Target: ribosomal protein bS18-alanine N-acetyltransferase from Loigolactobacillus.

Target sequence: MKIWQPEKTLLIAQAETLAATCYHLAMAGYRDGSPWSVATFTSNLQAAQQHYLFLKQGDTLCGFLSYSQVLDEIEITNIVVAPAWQQQGWAWFLWQEWLASLPSAQLFLEVRASNTPAYQLYQKLGFTVIGRRKAYYQVPVEDAILMKKEWKVQ

Starting binder, 74 residues: MSFRRLLEKARKLFDEVEDVNDPETLQRLKFLLKEMAEKSDEAREILRSYRIQPESPEDFFRKLKKYVNEKLSQ

Co-folded model of the target and the binder:
């Protein structure tokens, strides 16, 4: 298992194929299925400030973390691990490798209020709650918990 | 993509919206806003405000729509 972080030019060139893969990983890996369509993943992969890290075993993509960066502010947009690889520390590995690659920044994320495993992971990573958006998620309707972490390069 | 083309793309999206609480529409608007924020301090403040203040999708949509229309009229 290794981290693969393709450059934006490769993401754009392979956007349709990678979008289908991200969609299938999200459908399988999130309890409530994929939050985005293939078309939305395609657009996101092509967006200039969006970046993707993949968990890769051989030629198989086993999970990913996606984020946007605008100046010193970073928003984590997706993190998912395929079911066959869940509960084996690979989400933690992906986070640690990603954080080590970043400049100093303020990190933001949103998580379903009922997603206790993800919430607990984010607390362990040093995120703190900064707010709550009522009925932010729609299928099913659910609140989002807003979290923030200050990341400093040591 | 140029800042004016980003504004035009956002306006077209506003014209297509039937439900402002649709999560796909909200994500598409957030993608466009992030691109605008690279090129505009005003757009960056809208994005920052949304991250810090727990706004409804309707309030966010209204604020962004107002900004886009004002910039396109200049």
């Amino acid at each position: 298992m290794k981290i693969w972080q393709p450059e934006k030019t490769l993401l754009i060139a392979q956007a349709e194929t990678l979008a289908a893969t991200c969609y299938h990983l999200a459908m399988a890996g999130y309890r409530d299925g994929s939050p985005w369509s293939v078309a939305t993943f395609t657009s996101n992969l092509q967006a200039a400030q969006q970046h993707y890290l993949f968990l890769k075993q051989g030629d198989t993509l086993c999970g990913f973390l996606s984020y946007s960066q605008v100046l010193d502010e970073i928003e984590i947009t997706n993190i998912v691990v395929a079911p066959a690889w869940q509960q084996q520390g690979w989400a933690w590995f992906l986070w640690q490798e990603w954080l080590a690659s970043l400049p100093s920044a303020q990190l933001f994320l949103e998580v379903r209020a009922s997603n206790t495993p993800a919430y607990q992971l984010y607390q362990k990573l040093g995120f703190t709650v900064i707010g709550r958006r009522k009925a932010y998620y729609q299928v099913p309707v659910e609140d989002a918990i807003l979290m923030k972490k200050e990341w400093k390069v040591q | 993509m140029s800042f004016r083309r980003l504004l035009e793309k956002a306006r077209k999206l506003f014209d297509e919206v039937e439900d402002v609480n649709d999560p796909e529409t909200l994500q598409r608007l957030k993608f466009l806003l992030k691109e605008m924020a690279e090129k505009s301090d005003e757009a960056r403040e809208i994005l920052r405000s949304y991250r810090i203040q727990p706004e409804s999708p309707e309030d966010f949509f209204r604020k962004l729509k107002k900004y886009v229309n004002e910039k396109l009229s200049q």

Every structure and every verdict on binding below is computed; nothing here has been measured.

### Variant 1: Arg48Glu

Arg48 sits on the binder's helix 3 and forms a salt bridge with the target's Glu73. This mutation swaps its positive charge for a negative one. Arg48Glu, applied to this binder, is predicted to yield a much looser binder of the target, so the starting design remains the working design. The model finds no reliable placement for Glu48. The likely reason is charge: a second acid facing Glu73 would repel it.

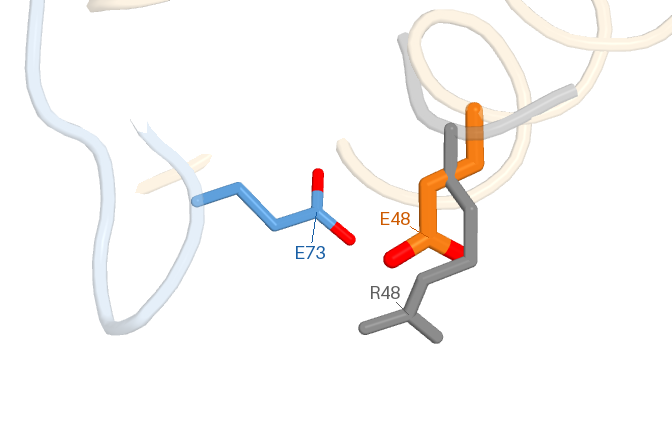
Arg48Glu in close-up, with the old side chain in gray, the new one in orange and the target's Glu73 in blue. These views use one predicted model apiece and draw its polar contacts as dashes; some don't hold up in repeat predictions, and the text doesn't count them.

### Variant 2: Tyr50Phe

Tyr50, also on helix 3, packs on the target's Arg133, and its backbone hydrogen-bonds to that same residue. The mutation removes only the side chain's hydroxyl. The interaction between the target and the Tyr50Phe variant is predicted to be essentially unaffected, and the working design stays as it was. Phe50 keeps both the packing and the backbone hydrogen bond. The hydroxyl had no modelled contact of its own, which probably explains why losing it costs so little.

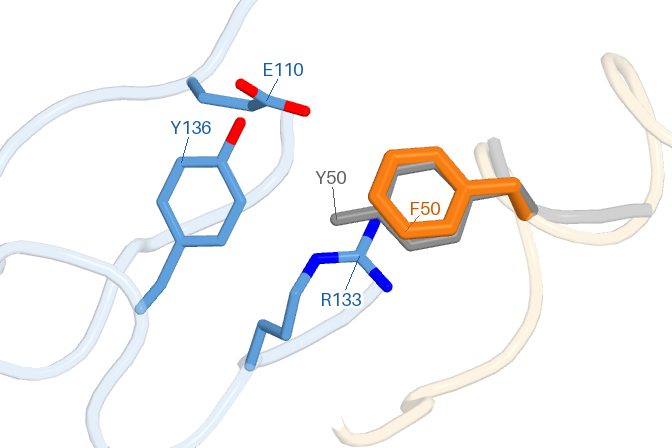
Tyr50Phe in close-up, with the target's Glu110, Arg133 and Tyr136.

### Variant 3: Phe31Gln

Phe31 is on helix 2, packed against the target's Trp36, Thr40 and Asn44. Here a large aromatic ring gives way to a polar amide. Quick pass on Phe31Gln: it seems to help binding, by prediction, and this variant becomes the working design. Gln31 packs on the target's Ala47 and hydrogen-bonds to Gln49. Nearby, the binder's Glu24 now packs on Thr40, while Lys34 loses its packing on Gln49. A plausible reading is that an amide suits the polar residues on this stretch better than a ring does.

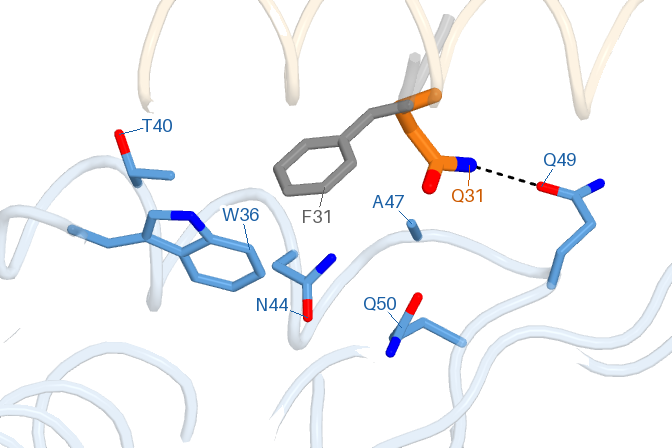
Phe31Gln in close-up, with the target's Trp36, Thr40, Asn44, Ala47, Gln49 and Gln50.

### Variant 4: Arg51Asn

Arg51 on helix 3 forms salt bridges with the target's Glu73 and Glu75 and packs on Phe108. Asparagine is shorter and uncharged. Engineered into the working design, the Arg51Asn mutation is predicted to loosen binding to the target severely, and it is not kept. No trustworthy position emerges for Asn51. It has neither the charge to pair with the acids nor the length to cover Phe108 well, and either lack could be to blame.

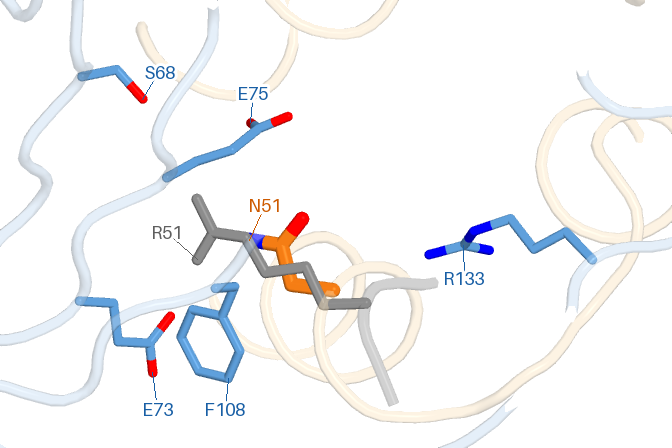
Arg51Asn in close-up, with the target's Ser68, Glu73, Glu75, Phe108 and Arg133.

### Variant 5: Glu24Lys

Glu24, on helix 2, is busy in the working design. Its side chain hydrogen-bonds to Ser37 (backbone and side chain) and to Thr40, and it packs on Trp36, Ser37 and Thr40. Glu24Lys, applied to this binder, is predicted to yield a far looser binder of the target, so it is dropped. Lys24 keeps only a faint contact with Thr40, and every one of those hydrogen bonds is gone. Their loss is the likeliest explanation.

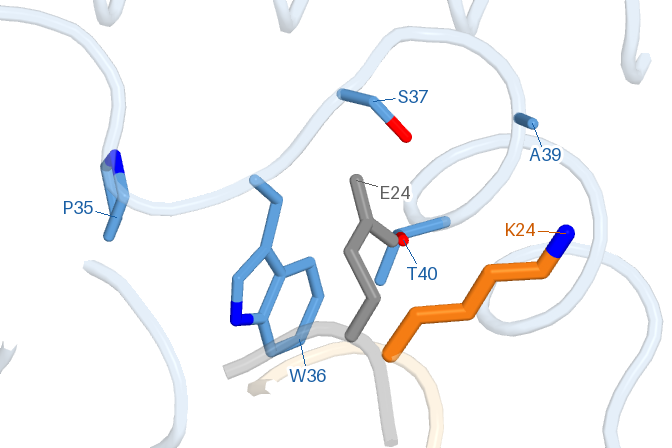
Glu24Lys in close-up, with the target's Pro35, Trp36, Ser37, Ala39 and Thr40.

### Variant 6: Asn21Trp

Asn21 lies in the loop just before helix 2 and packs on the target's Gln138. Tryptophan is far bulkier. The interaction between the target and the Asn21Trp variant is predicted to suffer, and the working design is unchanged. Trp21 only grazes Tyr136 and Gln138. Elsewhere, the binder's Leu26 loses its packing on Tyr136 and Arg44 loses its salt bridge with Glu73. The ring is probably too large for this spot, and the rest of the interface seems to pay for it.

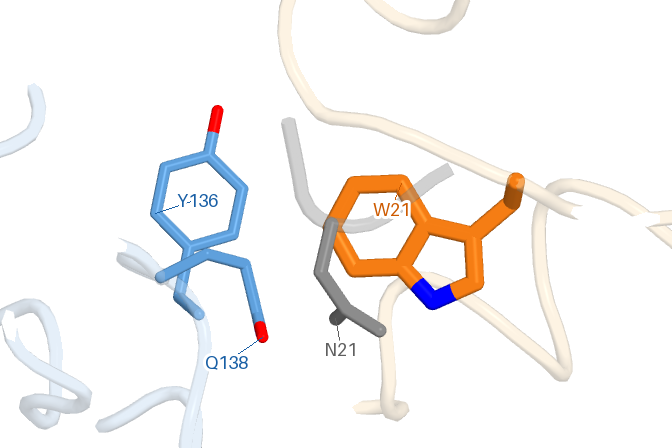
Asn21Trp in close-up, the old binder laid onto the new pose, with the target's Tyr136 and Gln138.

### Variant 7: Arg51Lys/Glu55Lys

Arg51 keeps its role from before, bridging Glu73 and Glu75 and packing on Phe108. Glu55, in the loop after helix 3, hydrogen-bonds to the target's Arg133 through its backbone. Quick pass on Arg51Lys/Glu55Lys: it seems to hurt binding badly, again by prediction, and is not carried forward. Lys51 holds Glu73 and Phe108 but loses Glu75, while Lys55 keeps its backbone hydrogen bond. Lys55 also puts a positive charge near Arg133, which may add repulsion, but the pair can't be separated here.

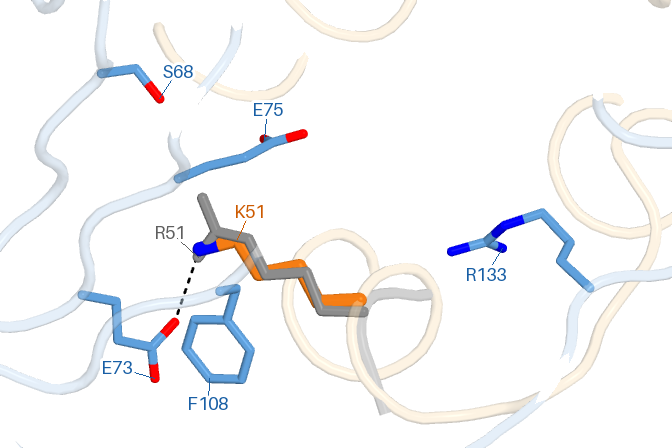
Arg51Lys in close-up, with the target's Ser68, Glu73, Glu75, Phe108 and Arg133.

### Variant 8: Pro23Ile/Arg48Asp

Pro23, at the start of helix 2, makes only slight contact with the target's Pro35 and Trp36. Arg48 now bridges Glu73 and hydrogen-bonds to Gln106, though it sits close to the like-charged Lys148. Engineered into the working design, the Pro23Ile/Arg48Asp pair is predicted to loosen binding to the target drastically, and it is set aside. Ile23 gains packing on Tyr136 and Tyr137, but Asp48 faces Glu73 with the same charge. That clash is the probable culprit, in line with Arg48Glu, although Pro23Ile isn't tested alone.

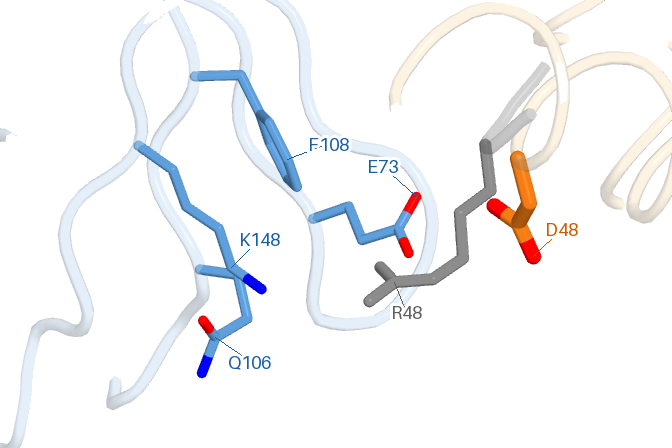
Arg48Asp in close-up, with the target's Glu73, Gln106, Phe108 and Lys148.

### Variant 9: Arg51Lys/Tyr67Phe

Arg51Lys returns with a different partner. Tyr67 is on helix 4 and has no steady contact with the target. Arg51Lys/Tyr67Phe, applied to this binder, is predicted to yield a looser binder of the target, and the working design stands. As before, Lys51 keeps Glu73 and Phe108 and gives up Glu75; Phe67 touches nothing, like Tyr67. The lost salt bridge is the simplest explanation, but the mutations came together, so it stays tentative.

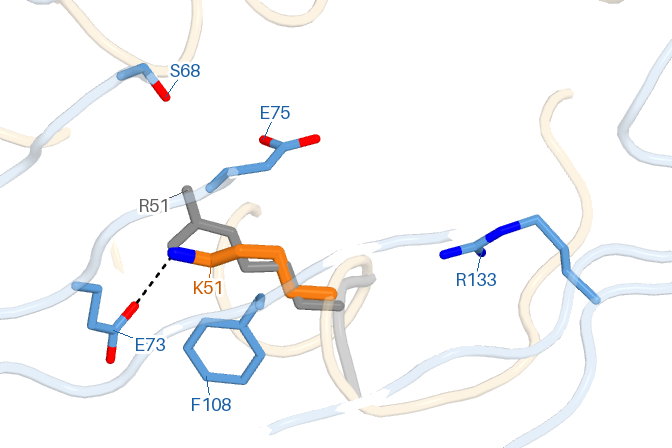
Arg51Lys in close-up, with the target's Ser68, Glu73, Glu75, Phe108 and Arg133.

### Variant 10: Glu38Ala/Arg51Leu

Glu38, toward the end of helix 2, packs on the target's Gln49. Arg51 has its two salt bridges and its packing on Phe108, and leucine can only keep the packing. The interaction between the target and the Glu38Ala/Arg51Leu variant is predicted to benefit, and this becomes the working design. Leu51 packs on Glu75 and Phe108, Ala38 has only marginal contact, and Gln31 now hydrogen-bonds to Ser43 and Asn44. Greasy contact with Phe108 may outweigh the lost charge pairs, but the gain belongs to the pair.

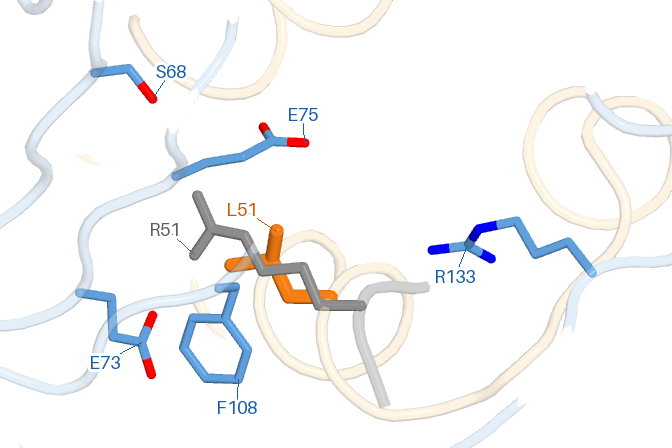
Arg51Leu in close-up, with the target's Ser68, Glu73, Glu75, Phe108 and Arg133.

### Variant 11: Asn21Leu/Leu51Arg

Asn21 packs on the target's Gln138, and Leu51 on Glu75 and Phe108. This variant makes the first hydrophobic and puts arginine back at the second. Quick pass on Asn21Leu/Leu51Arg: it seems to hurt binding a great deal in the predictions, so neither mutation is kept. Arg51 recovers both salt bridges and its packing on Phe108, yet Leu21 has no steady contact and the binder's Leu47 comes off Val70. Losing the Asn21 contact may contribute; the two effects can't be told apart.

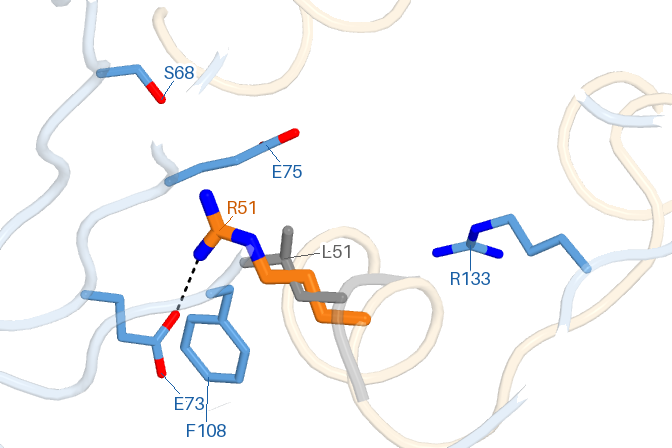
Leu51Arg in close-up, with the target's Ser68, Glu73, Glu75, Phe108 and Arg133.

### Variant 12: Gln27His/Gln31Trp

Both positions are on helix 2. Gln27 packs on the target's Trp36 and Thr40; Gln31 hydrogen-bonds to Ser43 and Asn44 and packs on Ala47. Engineered into the working design, the Gln27His/Gln31Trp pair is predicted to loosen binding to the target sharply, and it is rejected. His27 keeps Trp36 but not Thr40, and Trp31 packs on Ser43 and Ala47 with no hydrogen bonds. Losing those polar contacts fits the result, though the share due to each mutation is unknown.

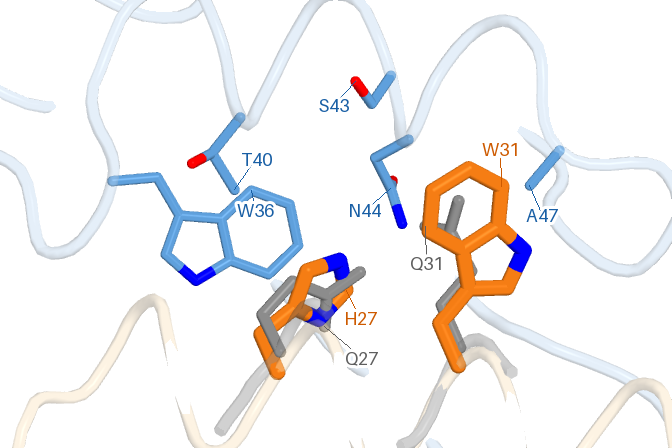
Gln27His/Gln31Trp in close-up, with the target's Trp36, Thr40, Ser43, Asn44 and Ala47.

### Variant 13: Gln53Trp/Pro54Ile

These neighbors sit in the loop after helix 3. Gln53 hydrogen-bonds to the target's Arg133 through its backbone, and Pro54 lightly touches Arg132, Arg133 and Leu146. Gln53Trp/Pro54Ile, applied to this binder, is predicted to yield a very much looser binder of the target, and the working design doesn't change. Ile54 packs on Gly131 and Arg132, but Trp53 barely meets Arg133 and Leu146, and the backbone hydrogen bond is lost. That loss is a reasonable suspect.

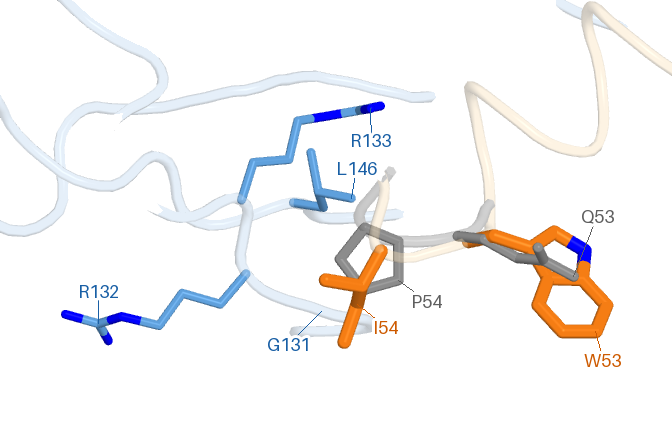
Gln53Trp/Pro54Ile in close-up, with the target's Gly131, Arg132, Arg133 and Leu146.

### Variant 14: Arg44Leu

Arg44, near the start of the binder's contacts on helix 3, forms salt bridges with the target's Asp72 and Glu73 and packs on Leu71. The interaction between the target and the Arg44Leu variant is predicted to suffer, so arginine stays. Leu44 has only weak contact with Val70 and Leu71. Arg48 picks up a salt bridge with Asp72, apparently not enough to compensate. Next to two acids, an uncharged side chain is probably a poor trade.

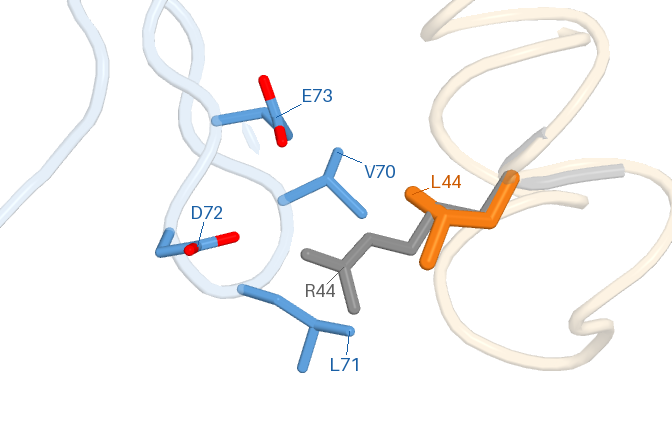
Arg44Leu in close-up, with the target's Val70, Leu71, Asp72 and Glu73.

### Variant 15: Glu24Asn/Tyr50Phe

Glu24 hydrogen-bonds to Ser37 and Thr40 and packs around Trp36. Tyr50 packs on Arg133 and hydrogen-bonds to it through its backbone. Quick pass on Glu24Asn/Tyr50Phe: it seems to help binding, as predicted, and the pair enters the working design. Asn24 keeps all of Glu24's hydrogen bonds but loses its packing, and Phe50 repeats Tyr50's contacts. Since Tyr50Phe alone was neutral in an earlier background, Glu24Asn may supply the gain, but the contacts don't show why.

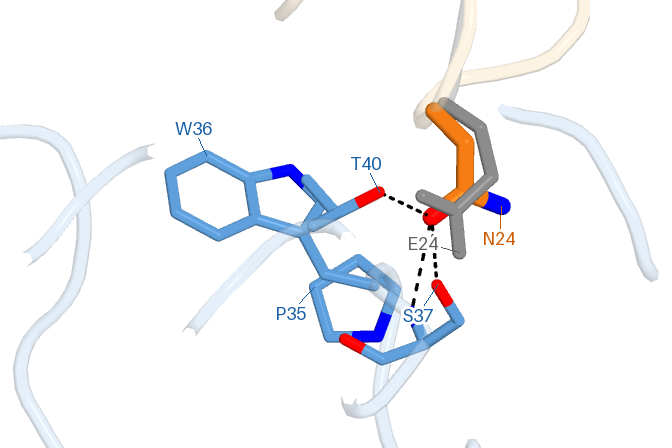
Glu24Asn in close-up, with the target's Pro35, Trp36, Ser37 and Thr40.

### Variant 16: Asp22Glu

Asp22 is in the loop before helix 2 and has no steady contact with the target. Glutamate keeps the charge and adds a little length. Engineered into the working design, the Asp22Glu mutation is predicted to preserve binding to the target at about the same level, and it is not adopted. Glu22 makes no steady contact either, so a small effect is unsurprising.

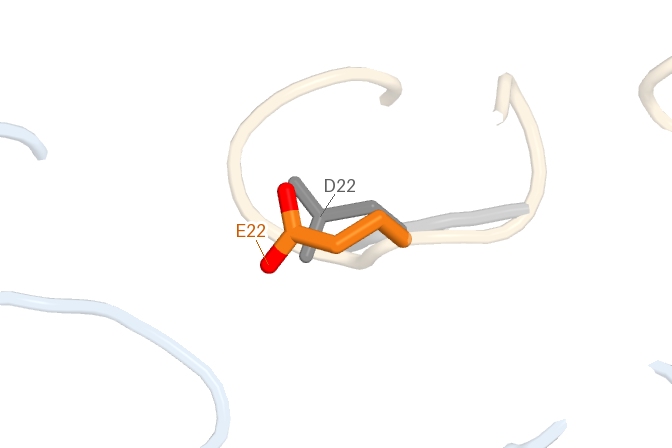
Asp22Glu in close-up, with no target residue near enough to be drawn.

### Variant 17: Arg28Met/Gln31Ile

Arg28, on helix 2, has no steady target contact, while Gln31 has its hydrogen bonds to Ser43 and Asn44 and its packing on Ala47. Arg28Met/Gln31Ile, applied to this binder, is predicted to yield a binder of the target about equivalent to the working design, which is therefore retained. Met28 packs on Ser43, and Ile31 packs on Ser43, Asn44 and Ala47. New hydrophobic packing may offset the lost hydrogen bonds.

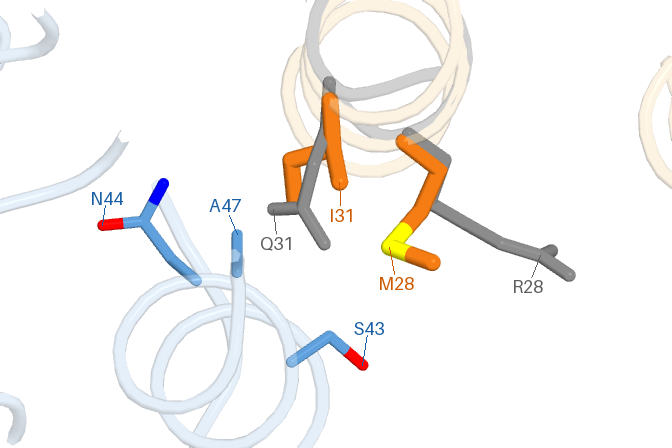
Arg28Met/Gln31Ile in close-up, with the target's Ser43, Asn44 and Ala47.

### The best design

The overall best is the Glu24Asn/Tyr50Phe variant, which also carries Phe31Gln, Glu38Ala and Arg51Leu. It is predicted to bind far better than the starting design.

Final binder: MSFRRLLEKARKLFDEVEDVNDPNTLQRLKQLLKEMAAKSDEAREILRSFLIQPESPEDFFRKLKKYVNEKLSQ

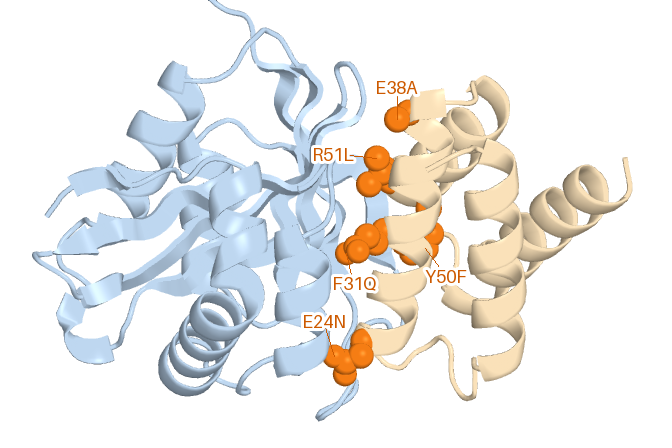
The whole final complex, target in pale blue and binder in pale orange, with the side chains that differ from the start as orange spheres.

### What this target wants from a binder

The predictions favor positive charge on helix 3 opposite the target's Asp72 and Glu73. Keep arginine at 44 and 48, and avoid acids at 48 above all. Position 51 favors leucine against Phe108, although that gain came alongside Glu38Ala. Asparagine there does very badly, and lysine falls short in both pairs that include it.

On helix 2, position 24 needs a side chain that can hydrogen-bond to Ser37 and Thr40: glutamate works, asparagine looks at least as good, and lysine fails. Position 31 favors glutamine over phenylalanine. Isoleucine looks tolerable alongside Arg28Met, while tryptophan appears in a pair that does badly.

At the edges, Asn21 is best left alone, since tryptophan hurts and leucine sits in a failing pair. Position 50 accepts tyrosine or phenylalanine against Arg133. The loop at 53 to 55 is worth leaving intact, because its backbone hydrogen bonds to Arg133 and both pairs that alter it fare badly, though neither pair isolates the cause.